The target is a DUF6746 family protein from Thalassotalea.

Target sequence: MNKRTFSILSALLLLASSIQAQEKYNHFASLEAKDTQAALCNLAAFNETLKAITAKEALTPEDMVKVHELTYTLENAVIRLQQDLNTIAEDLESVHLASERLDADTVKSSGQTYLTATELLLNRQSCR

Starting minibinder: SREDAVLEMIISGFAEHLQKILRIYRAGGGRFSGADRERVERMLRRFLRRNRRLLEENFFPEEETEEILEAIRIAHDVAMKMLQ

Structure prediction before any mutation:
Amino acid sequence: MNKRTFSILSALLLLASSIQAQEKYNHFASLEAKDTQAALCNLAAFNETLKAITAKEALTPEDMVKVHELTYTLENAVIRLQQDLNTIAEDLESVHLASERLDADTVKSSGQTYLTATELLLNRQSCR
Amino acid sequence: SREDAVLEMIISGFAEHLQKILRIYRAGGGRFSGADRERVERMLRRFLRRNRRLLEENFFPEEETEEILEAIRIAHDVAMKMLQ
Repeated sequence: MNKRTFSILSALLLLASSIQAQEKYNHFASLEAKDTQAALCNLAAFNETLKAITAKEALTPEDMVKVHELTYTLENAVIRLQQDLNTIAEDLESVHLASERLDADTVKSSGQTYLTATELLLNRQSCR
Repeated sequence: SREDAVLEMIISGFAEHLQKILRIYRAGGGRFSGADRERVERMLRRFLRRNRRLLEENFFPEEETEEILEAIRIAHDVAMKMLQ
């Protein structure tokens, strides 16, 4: 095991042995996206940072570390939106099938759920 | 340096990996179910694949790559023991 490999093993062991002390600030911690609004707001905020980095003519290794870290938060937001879109598709299918069987109650209830969820995507979110 | 940035990415990625494991542990009331253990094992395999690719794409020697991946496995096992 060379010196570089030993150094990384030591750093990884330090992280592992301190796993339960996660309450302390962690520079590497990603943001979760617990709902649609959080996902959209995290995209808006972290996209500004990504935009600033990608606008540079030359990217440094340090820039690549920053991109690597911020993309965890972006990934969480995108995954949440994929889940939300799957739910919207299910509600829309419910409306479609209910219309075929003339089930007005389901058209109204699933339709309202669909409309509420899609309004979150269409309207500008207040982020703070 | 390029190599230093890659190692930093591995370290920060491992911190994220541990954060996700800790969330599973806490969601399970301070324990791992059998399904949780299977999920954590899949997460480790995926993390190792990503880091193998990262090291290979940045031309780390094969021997050093295997040593770093083994260091990840060792540290992961330590983290799991710390939670038991």

All structures and binding effects here are computed rather than measured, so they may be mistaken.

## Candidate 1: positions 13 and 16

Mutating the binder from G to S at position 13 and E to H at position 16 leaves predicted affinity about level. Serine rests against target Y72, which glycine only grazed, while histidine keeps contact with Y72 but loses glutamate's hydrogen bond to target S30. Gain and loss may cancel, and the starting sequence remains the working design.

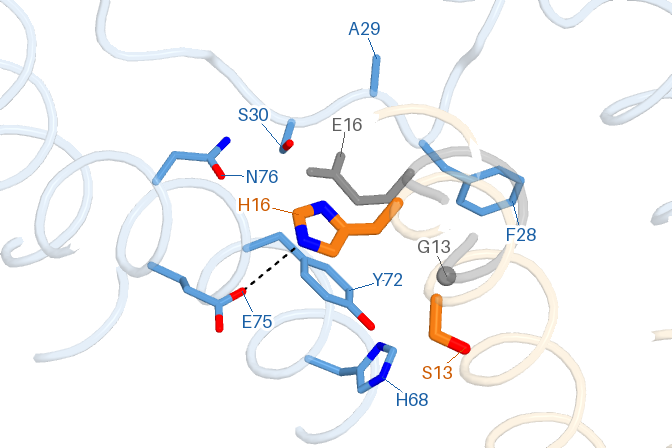
G to S at 13 and E to H at 16 near target S30 and Y72, with old side chains gray, new ones orange and target residues blue. In every panel, a dashed line is a polar contact in that particular model; the text counts only contacts that most of the models share.

## Candidate 2: positions 3, 12 and 13

E to H at position 3, S to H at position 12 and G to F at position 13 make a far poorer predicted binder. Binder H3 hydrogen-bonds to target R4. The new H12 and F13 both press against target H68, which loses contact with binder M9, suggesting that the added rings crowd this patch.

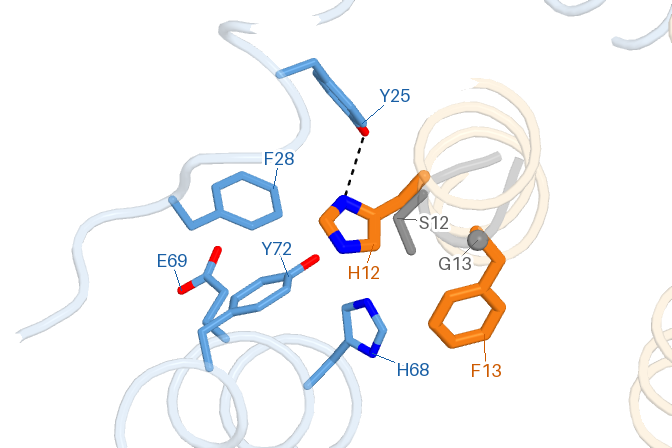
S to H at 12 and G to F at 13 beside target F28, H68 and Y72.

## Candidate 3: positions 15 and 64

Predicted affinity falls sharply with A to I at position 15 and E to F at position 64. No reliable arrangement of the complex emerges, so the cause is uncertain. Isoleucine may be too large for alanine's place against target F28, and phenylalanine cannot replace glutamate's salt bridge to target R4.

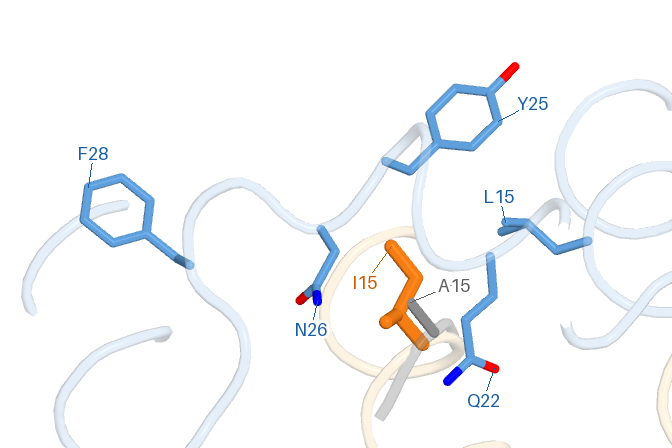
A to I at 15 near target L15, Y25 and F28.

## Candidate 4: positions 2, 60 and 64

The combination of R to T at position 2, F to Y at position 60 and E to Y at position 64 is predicted to be harmless, but is not kept. Target R4 loses its packing with binder F60 and its salt bridge with binder E64. It pairs with binder E3 instead, which may compensate.

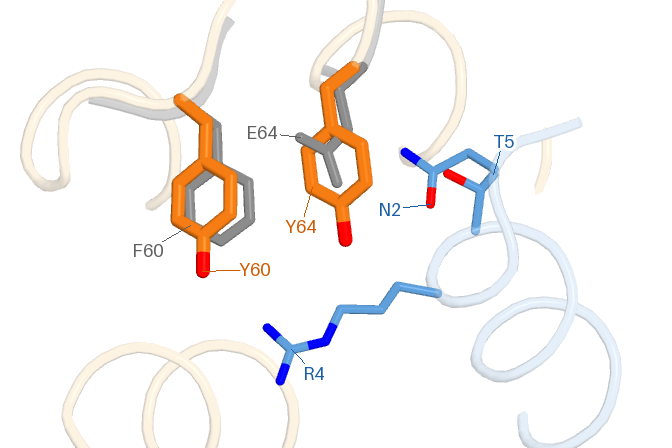
F to Y at 60 and E to Y at 64 near target N2, R4 and T5.

## Candidate 5: positions 10 and 75

I to F at position 10 with A to K at position 75 is predicted to weaken binding. Phenylalanine preserves the contact with target I8. On the binder's third helix, lysine touches target L13 and A16, where alanine touched L12 and L13. A charge probably suits this greasy surface poorly.

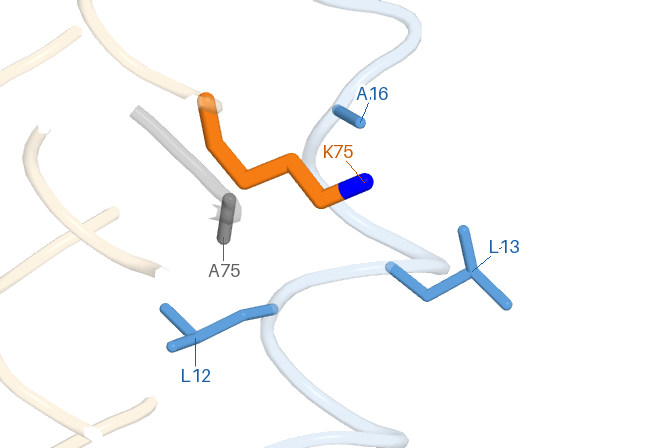
A to K at 75 beside target L12, L13 and A16.

## Candidate 6: positions 18, 19 and 83

Predicted affinity holds steady after L to K at position 18, Q to D at position 19 and L to I at position 83. Lysine trades leucine's packing against target L15 and I19 for hydrogen bonds to the target backbone at L15 and A16. These may offset the loss of target I19 and Q20 as partners for binder position 83. The working design stays unchanged.

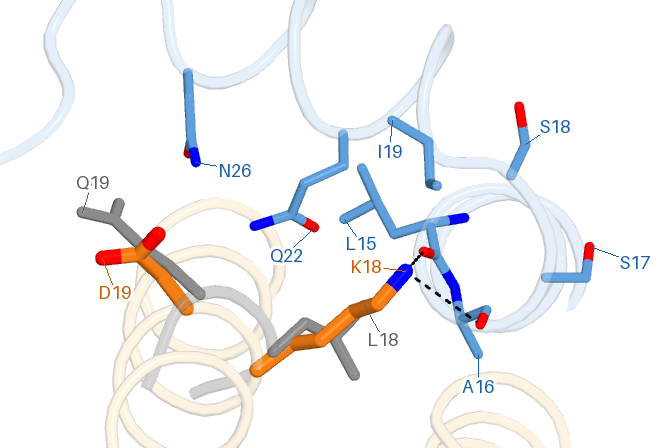
L to K at 18 and Q to D at 19 near target L15, A16 and Q22.

## Candidate 7: positions 9 and 15

With M to I at position 9 and A to D at position 15, the candidate is predicted to bind worse. Isoleucine retains target V65 and H68 but misses M64, which the longer methionine reached. Aspartate leaves target F28 for L15 and a hydrogen bond to H27, perhaps too little return for partly burying a charge.

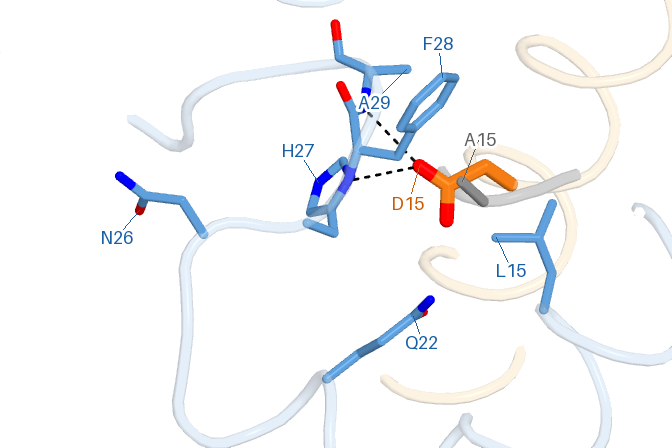
A to D at 15 near target L15, H27 and F28.

## Candidate 8: positions 3, 67 and 68

E to D at positions 3 and 67, together with I to R at position 68, is predicted to be very harmful. The binder can no longer be placed with confidence. Its I68 originally lay against target I8, so putting a charge into that hydrophobic pairing is one plausible cause.

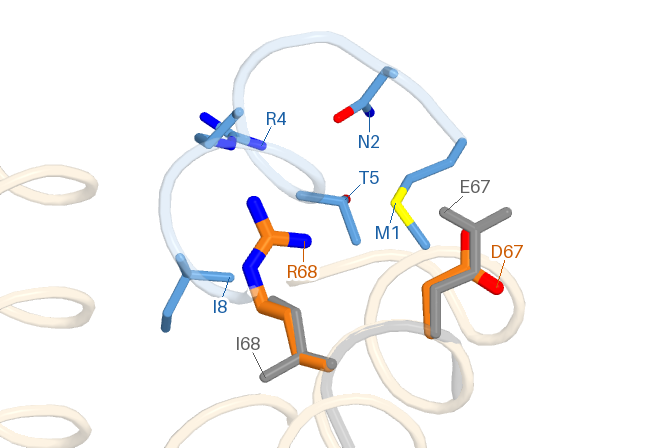
E to D at 67 and I to R at 68, overlaid on the working design's pose near target T5 and I8.

## Candidate 9: positions 18 and 67

L to W at position 18 and E to S at position 67 give a poorer predicted binder. Serine still meets target T5, but tryptophan abandons target L15 and I19 and only brushes Q22. Binder I10 and I68 also lose target I8, so accommodating the large ring may shift the helices.

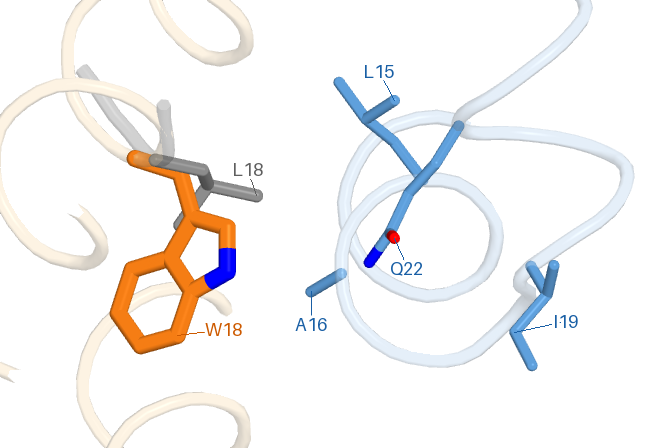
L to W at 18 near target L15, I19 and Q22.

## Candidate 10: positions 22, 71 and 78

This candidate carries L to I at position 22, A to G at position 71 and V to A at position 78, and is predicted to bind about equally well. Isoleucine keeps target I19 and adds Q22. The smaller residues at 71 and 78 largely let go of target L9 and A16, suggesting that those contacts have some slack. The mutations are not carried forward.

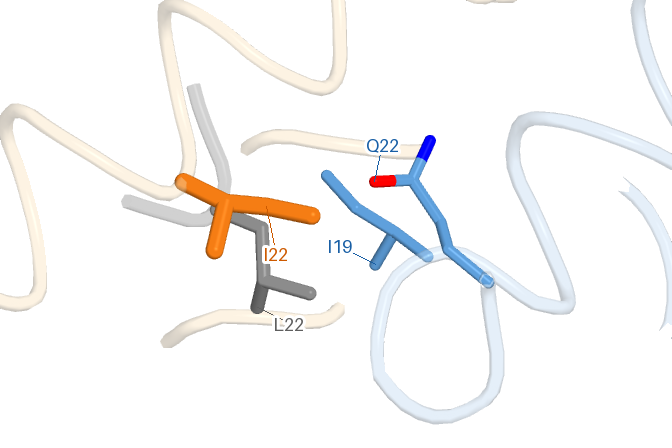
L to I at 22 beside target I19 and Q22.

## Candidate 11: positions 9, 19 and 79

M to T at position 9, Q to Y at position 19 and A to L at position 79 are predicted to weaken binding greatly. There is no dependable structure to explain why. Short, polar threonine may fail to fill methionine's place against target M64, V65 and H68, though the other mutations could contribute.

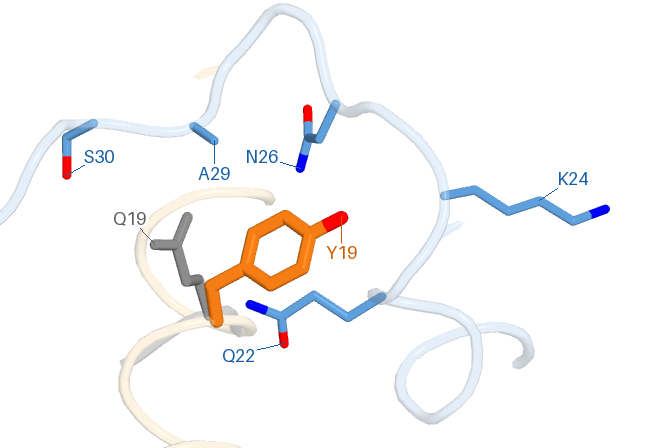
Q to Y at 19, overlaid on the working design's pose near target Q22, A29 and S30.

## Candidate 12: positions 7, 19 and 75

Predicted affinity rises with L to E at position 7, Q to Y at position 19 and A to F at position 75, making this the working design. Phenylalanine keeps alanine's partners, target L12 and L13, and extends to L9. A nonpolar ring plausibly suits these leucines better than the earlier lysine did.

Glutamate hydrogen-bonds to target S7 while retaining I8, and tyrosine settles against target A29, which glutamine only skimmed. The same tyrosine appears in candidate 11, a reminder that a group's outcome cannot be assigned to each member.

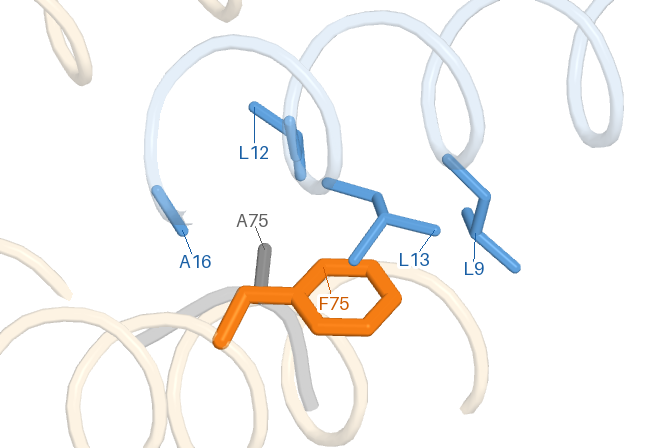
A to F at 75 beside target L9, L12, L13 and A16.

## Candidate 13: positions 18, 26 and 46

Adding L to Y at position 18, R to Q at position 26 and R to K at position 46 produces a much poorer predicted binder. Lysine preserves a salt bridge to target E75, and position 26 had little contact to lose. Tyrosine hydrogen-bonds to target Q22 but leaves L15 and I19. As with tryptophan, aromatic bulk may fit badly here.

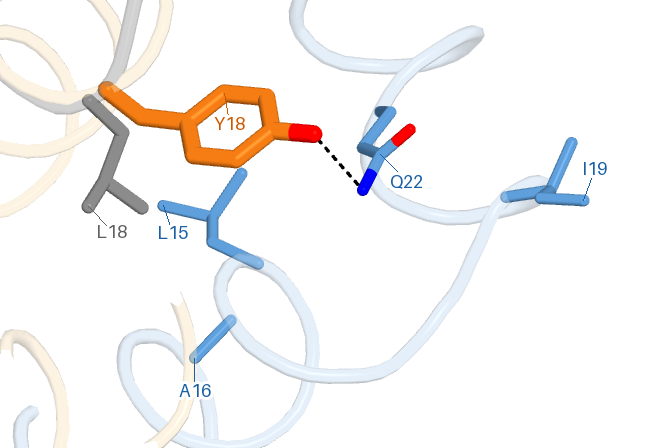
L to Y at 18 near target L15, I19 and Q22.

## Candidate 14: positions 5, 10 and 20

A to I at position 5, I to W at position 10 and K to H at position 20 are together predicted to be very harmful. The binder's placement becomes uncertain. Larger side chains may overfill the original contacts with target P61 and I8, and histidine may not reproduce lysine's hydrogen bond to target N76.

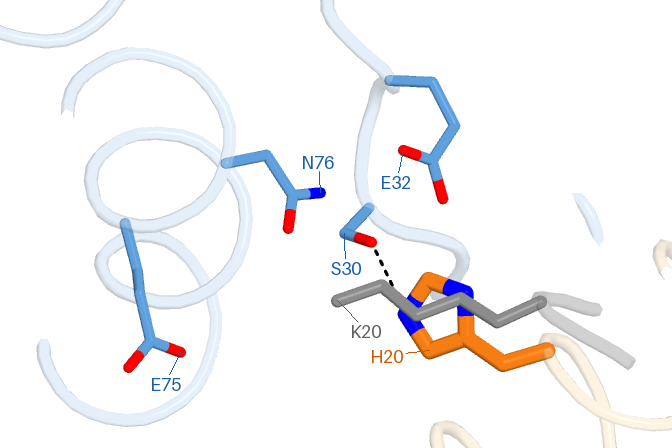
K to H at 20 near target E32, E75 and N76.

## Candidate 15: positions 13, 18 and 79

G to D at position 13, L to N at position 18 and A to H at position 79 are predicted to strengthen binding, and all join the working design. Aspartate hydrogen-bonds to target H68 and Y72, which glycine hardly reached. Binder N18 gives up target L15 and I19 for packing and a backbone hydrogen bond with target Q22. Histidine also hydrogen-bonds to Q22 while staying against target A16. Well-matched polar contacts appear to outweigh the lost hydrophobic packing.

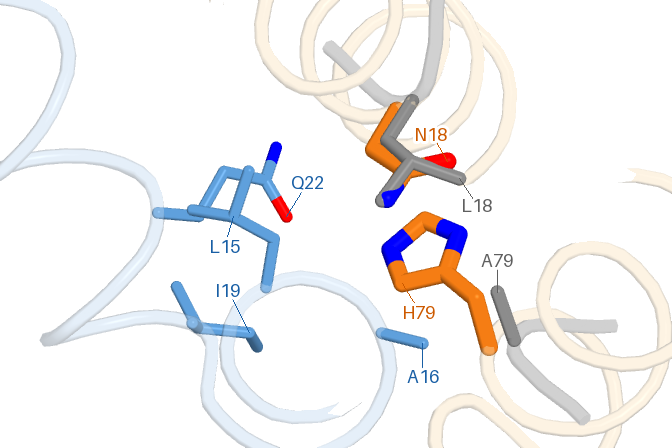
L to N at 18 and A to H at 79 near target A16, I19 and Q22.

## Candidate 16: positions 47 and 51

F to L at position 47 with N to Q at position 51 is predicted to be helpful, and both are kept. These positions on the second helix make no consistent target contact before or after. Elsewhere, binder S1 gains a backbone hydrogen bond to target E62, and binder A15 swaps target L15 for H27. The contacts do not clearly explain the gain.

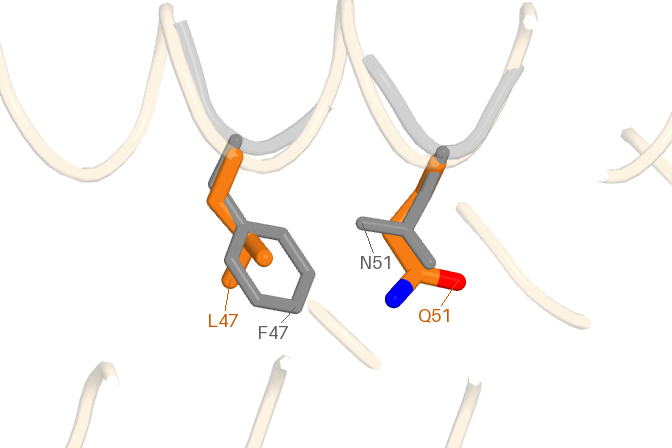
F to L at 47 and N to Q at 51, with no target residue near enough to draw.

## The resulting design

Candidate 16 is the best overall, combining its mutations with those of candidates 12 and 15. It is a far better predicted binder than the start, with a confidently modelled interface.

Final sequence: SREDAVEEMIISDFAEHNYKILRIYRAGGGRFSGADRERVERMLRRLLRRQRRLLEENFFPEEETEEILEAIRIFHDVHMKMLQ

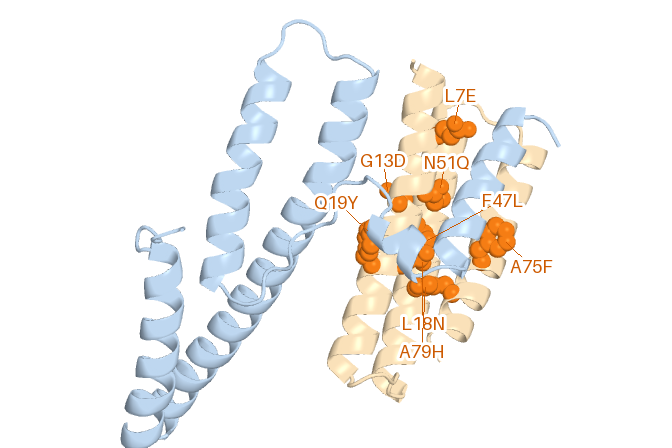
The final complex, with the target pale blue, the binder pale orange and side chains that differ from the start as orange spheres.

## What this target wants

The predictions favor nonpolar cover along the target helix from I8 to I19, supplied by binder I10, I11, F14, F75, M82 and L83. They also favor the long, flexible binder M9 against target M64, V65 and H68.

Around that packing, they favor compact polar side chains: binder S12 and D13 for target H68, E69 and Y72, and binder N18, joined by H79, for target Q22. Binder E16 hydrogen-bonds to target S30, and binder Y19 covers target A29. Opposite charges complete the modelled interface, with binder R23 meeting target E32, binder R46 and R50 meeting target E75, and the apparently replaceable binder E64 meeting target R4.

Because every mutation arrives in a group, advice on single positions is an inference. On the binder, the predictions argue against large aromatics at 10, 13 and 18, shorter branched residues at 9, enlarging the alanine at 15, and positive charge at 68 or 75.